Mutations in a minibinder designed against UbiB

The target was the bacterial ubiquinone biosynthesis protein UbiB, or possibly one domain of it.

Target sequence: MRERRESGIVPADHTDLGSRILKVNHAGENGAIHIYAGQLVMARLTAPSMVAELREFKAHEEKHRAIFREELDRRGKPRCKSYWLCAAGGYVLGLVTGLFGRSAIAATTVAVEHVVLRHLEHQLELLAGQDEPAVRAIRKIVAEEQQHHDHSASHLTGSPLWPKLLTPVVAASTESVIWLGMHL

Starting binder sequence: GLEARRARLVAQFRAAARELRRNFALWVTSGGEEKRYHYNQIIYYLKRLYRLFKKIVETEALIAAQ

Here is the predicted structure of the unmutated complex.
Amino acid sequence: MRERRESGIVPADHTDLGSRILKVNHAGENGAIHIYAGQLVMARLTAPSMVAELREFKAHEEKHRAIFREELDRRGKPRCKSYWLCAAGGYVLGLVTGLFGRSAIAATTVAVEHVVLRHLEHQLELLAGQDEPAVRAIRKIVAEEQQHHDHSASHLTGSPLWPKLLTPVVAASTESVIWLGMHL
Amino acid sequence: GLEARRARLVAQFRAAARELRRNFALWVTSGGEEKRYHYNQIIYYLKRLYRLFKKIVETEALIAAQ
Repeated sequence: MRERRESGIVPADHTDLGSRILKVNHAGENGAIHIYAGQLVMARLTAPSMVAELREFKAHEEKHRAIFREELDRRGKPRCKSYWLCAAGGYVLGLVTGLFGRSAIAATTVAVEHVVLRHLEHQLELLAGQDEPAVRAIRKIVAEEQQHHDHSASHLTGSPLWPKLLTPVVAASTESVIWLGMHL
Repeated sequence: GLEARRARLVAQFRAAARELRRNFALWVTSGGEEKRYHYNQIIYYLKRLYRLFKKIVETEALIAAQ
């Protein structure tokens, strides 16, 4: 029968749920990489004790980006249109929070990872039984994102200033990036 | 030497960053003329941090060229 001919036999387009989630996650990982990159520029001066940790977390995010990129490549899908916007926004956020030192750096990671982990869990629920390659890709990164959240939270021992200021700003920014990636 | 210059610049950078952080916190929690004062201090310390950062990078490049 020829129903495929009318819809075409083409690679899955970026509007299917699994491919759109992979594009959003790929762009988000690029954003996270650039948050750490901007933080590293400043942290070597303001919070040198955190530099090794930030390099490690950045390397984890680079691995995550590669995981999502590999799956997009397998599908013949381009990266998200917001990919470089995420990078630029992440880098600026990284410079600013890195300048403000240890507590701002840690609070940024906690805020970002809180939103990311919530979305990753929801994505796993949506894709279960529908797109197992996407589910496998997401599962590969969840434990490391949880580790980043928990380790960074352990640095938050005093003043609530940075968590109170950064959590809503970062949450709104991260949600906006996800929304844009899901609709563009 | 160059290492001592770098160390002095980094100390100045850290001190300016502490002042930026202090003025930012006070800017958030103050009103009226005090808020305007702390805003001006934020701008001052951002400019100072930029100048110090350039000098640190310059000094680091000279150290690497040795």

All structures and binding effects described here were predicted by computation, and none was measured in a laboratory.

Mutant 1. L46I+L49K, both in binder helix 2, was predicted to destabilize the complex severely relative to the starting design. Binder L49 had packed against target L99, which binder L46 only grazed. No reliable pose emerged for the mutant. A charged lysine beside a hydrophobic leucine may have been costly, but its effect could not be separated from that of L46I.

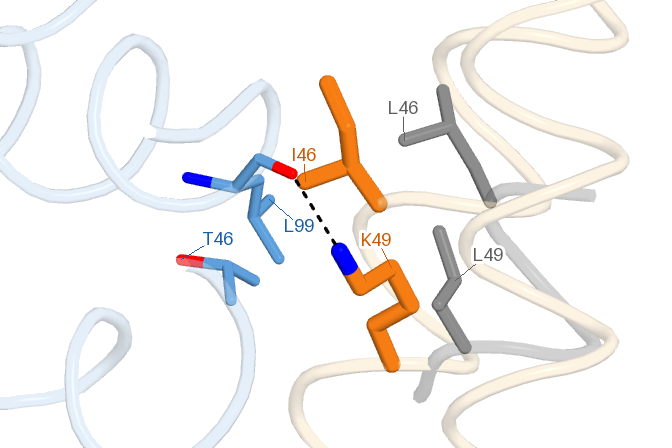
L46I+L49K near target T46 and L99, with old side chains in gray, new ones in orange and target residues in blue. Here and below, any dashes link polar atoms that lie close in one sampled model; the discussion ignores those that don't recur across predictions.

Mutant 2. R6Y+T29E, in helix 1, was predicted to stabilize the complex and replaced the starting design as the current lead. Binder R6 had placed a positive charge near target R44, whereas the neutral tyrosine lightly touched target R44 and L45. Binder position 29 made no lasting contact before or after, and binder F53 gained packing against target M42. Relief of charge repulsion was a plausible explanation, although R6Y was not tested alone.

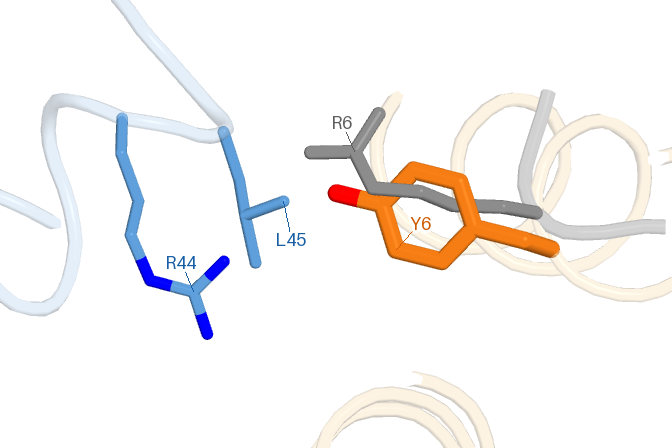
R6Y beside target R44 and L45.

Mutant 3. With R14Q+R21Q+E34A, the complex was predicted to be more stable again, and all three mutations entered the current lead. In helix 1, binder Q14 preserved the arginine's hydrogen bond to the backbone of target L45. Binder Q21 still packed against target F100 and added hydrogen bonds to the backbone of target L99 and F100. Binder position 34, in helix 2, had no steady contact in either form. The new bonds were the likeliest source of the gain, though the mutations were assessed together.

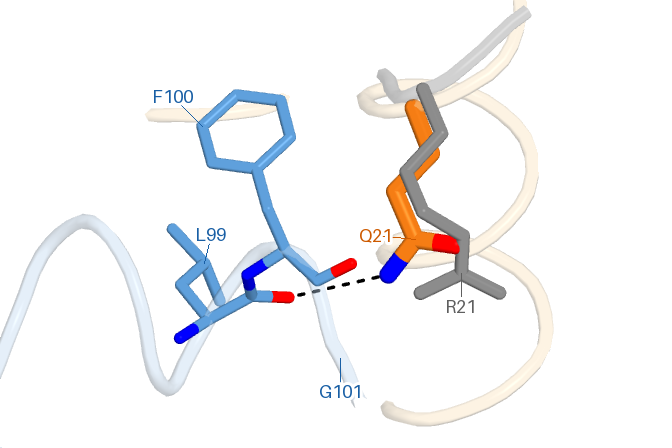
R21Q with target L99, F100 and G101.

Mutant 4. F13V+L46V+E60T was predicted to destabilize the complex greatly. In the current lead, binder F13 in helix 1 packed against target L45 and L99. In helix 2, binder L46 brushed target L99 and binder E60 formed a salt bridge with target R44. The mutant could not be placed with confidence. Losing aromatic bulk, losing the negative charge, or both could have been responsible.

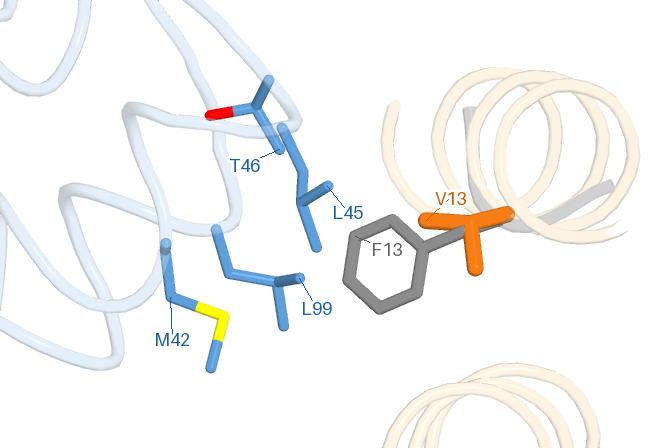
F13V overlaid on the earlier design's pose, with target M42, L45, T46 and L99.

Mutant 5. Q41E left the predicted stability of the complex essentially unchanged and was not adopted. Neither glutamine nor glutamate at this position in binder helix 2 made a persistent contact with the target, which probably explained why the added charge mattered so little.

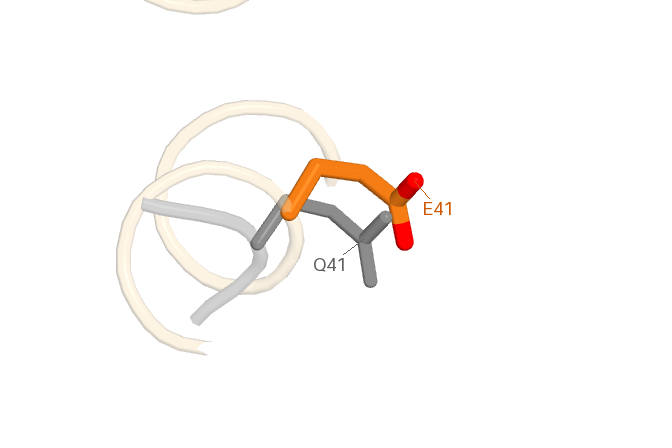
Q41E, with no target residue near enough to be drawn.

Mutant 6. L49A, in helix 2, was predicted to stabilize the complex and was carried into the current lead. The binder's leucine had packed against target L99, while the alanine made no steady contact, and binder F13 also lost its packing against that residue. These losses did not explain the improvement. A smaller side chain may have let the binder settle more comfortably, but this remained conjecture.

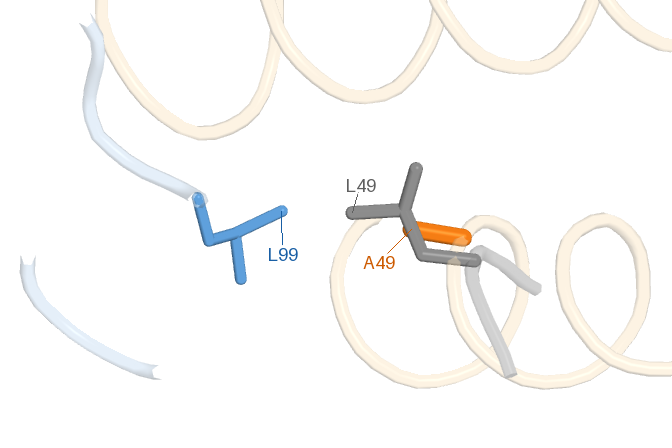
L49A next to target L99.

Mutant 7. E60A alone was predicted to destabilize the complex sharply. It removed the carboxylate in binder helix 2 that had paired with target R44, and the resulting pose was unreliable. As a single mutation, it pointed to this salt bridge as an important anchor. It also suggested that E60T could have been enough to account for mutant 4.

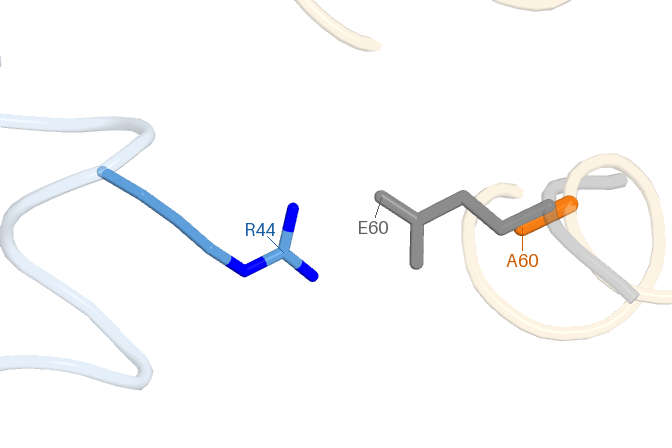
E60A superimposed on the earlier design's pose, beside target R44.

Mutant 8. A17M+V57E was predicted to cause a large destabilization of the complex. Binder A17 in helix 1 had only skimmed target T46 and L99, and binder V57 in helix 2 had lightly touched target R44. The mutant's placement was too uncertain to assign new contacts. Methionine may have crowded a tight space, and any attraction between the new glutamate and target R44 evidently did not rescue the pair.

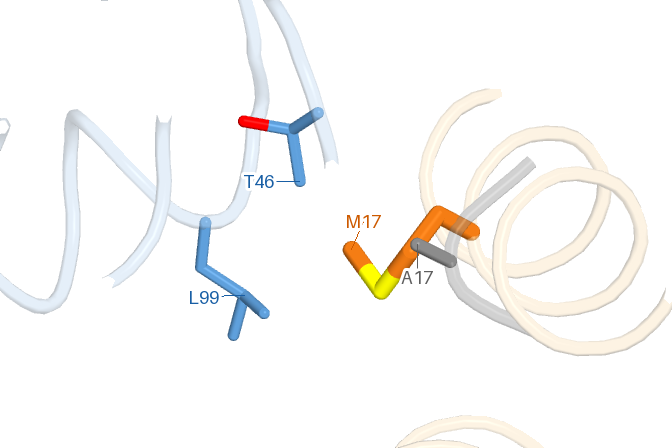
A17M near target T46 and L99.

Mutant 9. F13V+A17S+L46I was also predicted to destabilize the complex heavily. Binder V13 still packed against target L45, S17 gained a hydrogen bond to the backbone of target L99, and I46 grazed that residue as the leucine had. The backbone hydrogen bond of binder Q21, which in the current lead went only to target L99, shifted to F100, and binder A49 came to pack against target L99. These contacts did not readily account for so large a loss, although valine offers much less hydrophobic surface than phenylalanine.

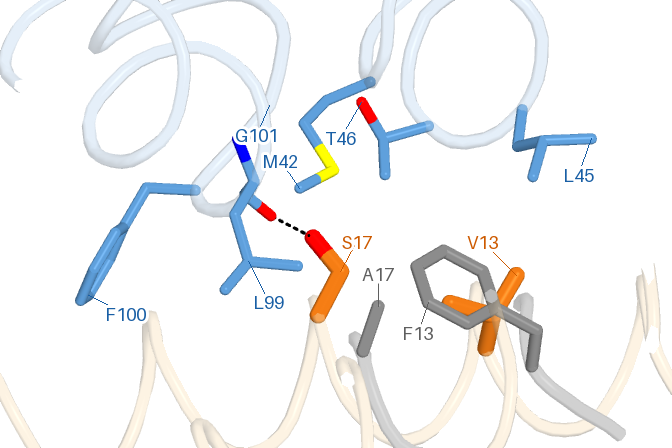
F13V+A17S with target M42, L45, T46 and L99 to G101.

Mutant 10. Q21R, which restored the starting residue in helix 1, was predicted to destabilize the complex. The binder's arginine packed against target F100 but lacked the glutamine's hydrogen bond to the backbone of target L99. This isolated change supported the inference that R21Q had contributed to the gain in mutant 3. The shorter glutamine appeared better placed to reach the backbone.

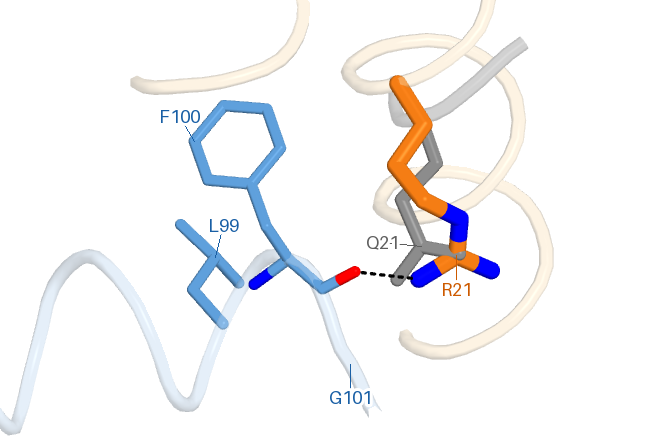
Q21R facing target L99, F100 and G101.

Mutant 11. For Q14K+Q21F+F24L, all in helix 1, the prediction was a strongly destabilized complex. Binder Q14 and Q21 had hydrogen-bonded to the backbone of target L45 and L99, respectively, and binder F24 had packed against target F100, W162 and L165. No trustworthy pose was obtained. A phenylalanine side chain could not have replaced the bond from Q21, and leucine may have covered the hydrophobic patch less fully, but the individual effects were unresolved.

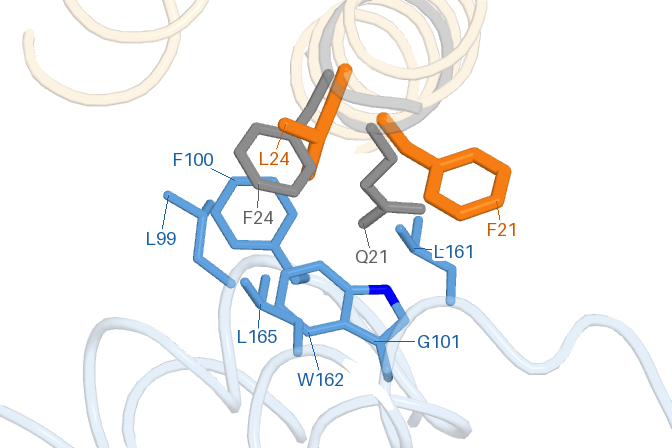
F24L+Q21F laid over the earlier design's pose, with target L99 to G101, L161, W162 and L165.

Mutant 12. F13Y+V28I+F53W was predicted to destabilize the complex markedly. In helix 1, binder F13 had rested on target L45 and binder V28 on target L161, while binder F53 in helix 2 had packed against target V41, M42 and L45. The mutant had no dependable binding position. Each replacement was larger than the original, so overcrowding was possible, as was a cost for burying the tyrosine hydroxyl.

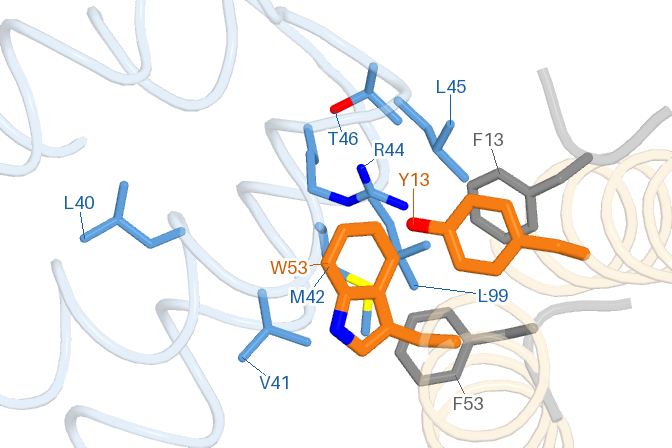
F53W+F13Y with target L40 to M42, R44 to T46, and L99.

Mutant 13. L46V+F53D, in helix 2, was predicted to leave the complex far less stable. Binder L46 had made only marginal contact with target L99, whereas binder F53 had covered target V41, M42 and L45. The new arrangement could not be modelled reliably. Exchanging an aromatic ring for a small, charged aspartate on this nonpolar surface seemed the more likely cause, although L46V could have contributed.

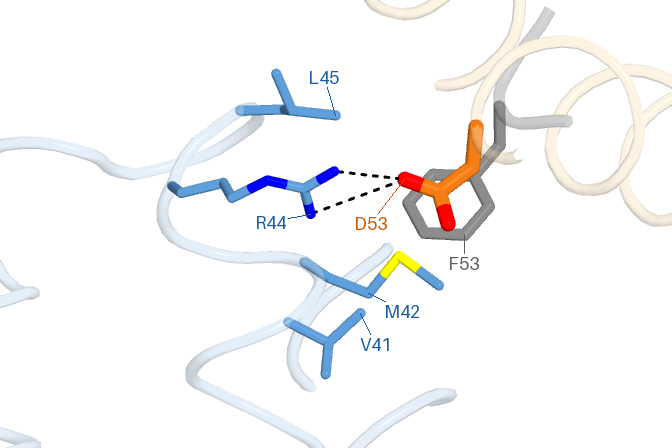
F53D near target V41, M42, R44 and L45.

Mutant 14. Q21V was predicted to destabilize the complex greatly, more than Q21R had. The valine in binder helix 1 still packed against target F100, but its side chain could not hydrogen-bond to the backbone of target L99. Since arginine had also lacked that bond, valine's larger penalty may have reflected its shorter reach or its lower tendency to form helices. With either residue, packing alone appeared insufficient.

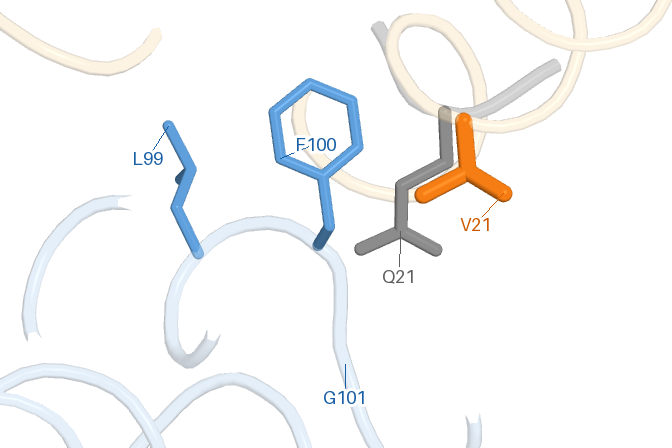
Q21V alongside target L99, F100 and G101.

Mutant 15. A large predicted destabilization of the complex followed from F13L+Q14E+L46V. In helix 1, binder F13 had packed against target L45 and binder Q14 had bonded to its backbone, while L46 in helix 2 had brushed target L99. The pose became uncertain. Glutamate lacks the side-chain hydrogen bond donor shared by glutamine and arginine, and leucine is smaller than phenylalanine, so either change might have loosened the hold on target L45.

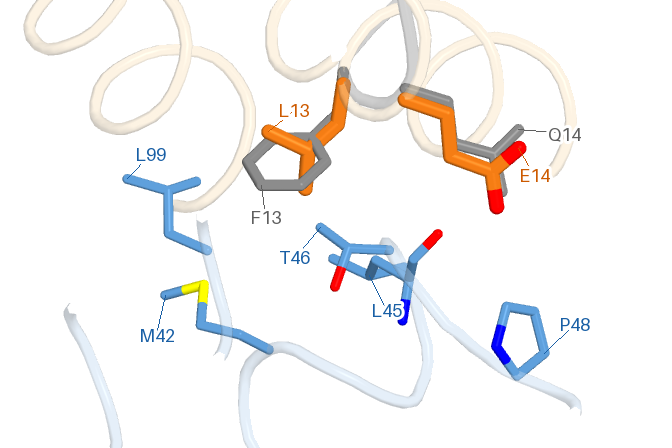
F13L+Q14E overlaid on the earlier design's pose, with target M42, L45, T46, P48 and L99.

Mutant 16. L20G+F24N+E60Q was predicted to destabilize the complex severely. In helix 1, binder L20 had packed against target L99 and F100, and binder F24 against target F100, W162 and L165. In helix 2, binder E60 had paired with target R44. No credible pose remained. The mutations removed both hydrophobic bulk and the salt bridge's charge, and glycine may also have weakened the helix, so no single cause could be identified.

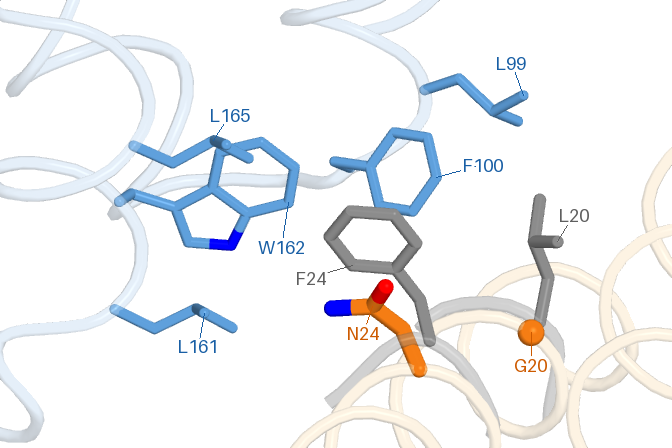
F24N+L20G placed on the earlier design's pose, with target L99, F100, L161, W162 and L165.

Mutant 17. With F13V+V28A+F53W, the complex was predicted to be much less stable. The mutations reduced the helix 1 side chains that had packed against target L45 and L161, and enlarged the helix 2 side chain that had covered target V41, M42 and L45. The pose was again doubtful. Shrinking binder position 13 thus did not rescue a design carrying F53W, although V28A complicated the comparison with mutant 12.

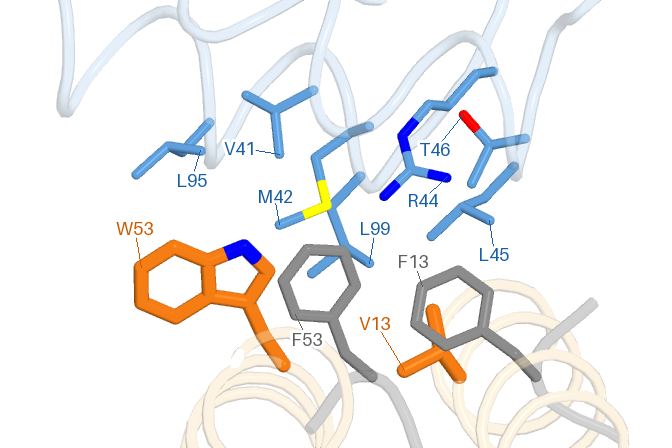
F53W+F13V with target V41, M42, R44 to T46, L95 and L99.

Mutant 18. F13Y+F24Y, in helix 1, was predicted to destabilize the complex strongly. Binder F13 had packed against target L45, and binder F24 against target F100, W162 and L165. The mutant could not be positioned with confidence. Because each mutation added only a hydroxyl group, at least one site probably lacked the room or the hydrogen-bonding partner to accommodate it.

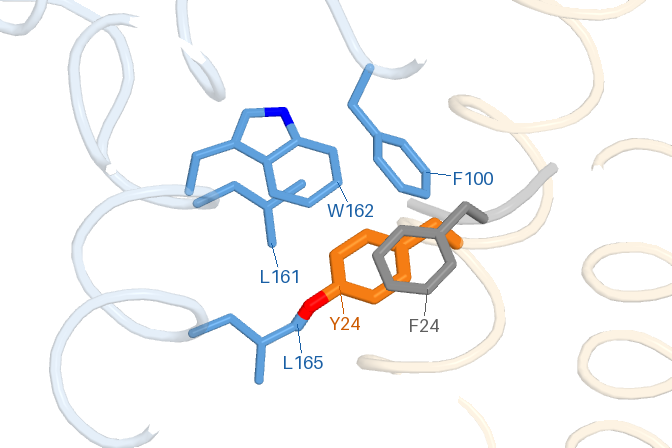
F24Y beside target F100, L161, W162 and L165.

The best design overall was mutant 6, which carried R6Y+R14Q+R21Q+T29E+E34A+L49A. It was predicted to form a far more stable complex than the starting design, and its interface was modelled with confidence.

Final binder sequence: GLEARYARLVAQFQAAARELQRNFALWVESGGEAKRYHYNQIIYYLKRAYRLFKKIVETEALIAAQ

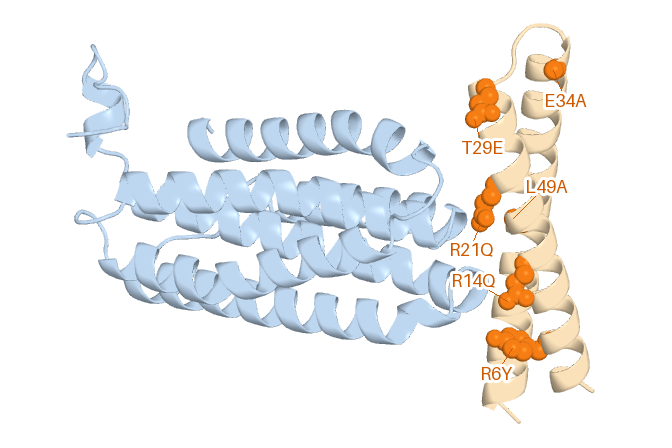
The whole final complex, with the target in pale blue, the binder in pale orange and side chains that differ from the start as orange spheres.

The predictions favored a binder that covered two hydrophobic areas of the target. Binder V10, F13 and F53 converged on target L45, with F53 extending to V41 and M42. Binder L20, F24 and V28 together covered target L99, F100, L161, W162 and L165. Phenylalanine appeared best retained at binder positions 13, 24 and 53, since smaller, larger and more polar replacements all occurred in destabilized mutants. However, none was tested alone, and the same caveat applied to binder L20, V28 and L46.

Single mutations gave the clearest support for glutamate at binder position 60, opposite target R44, for glutamine at position 21, bonding to the backbone of target L99, and for a small alanine at position 49. A hydrogen bond donor at binder position 14, directed at the backbone of target L45, was present in every lead. The predictions argued against removing the charge at position 60 or the bond at position 21 and, more tentatively, against placing positive charge near target R44 or polar groups on the hydrophobic areas.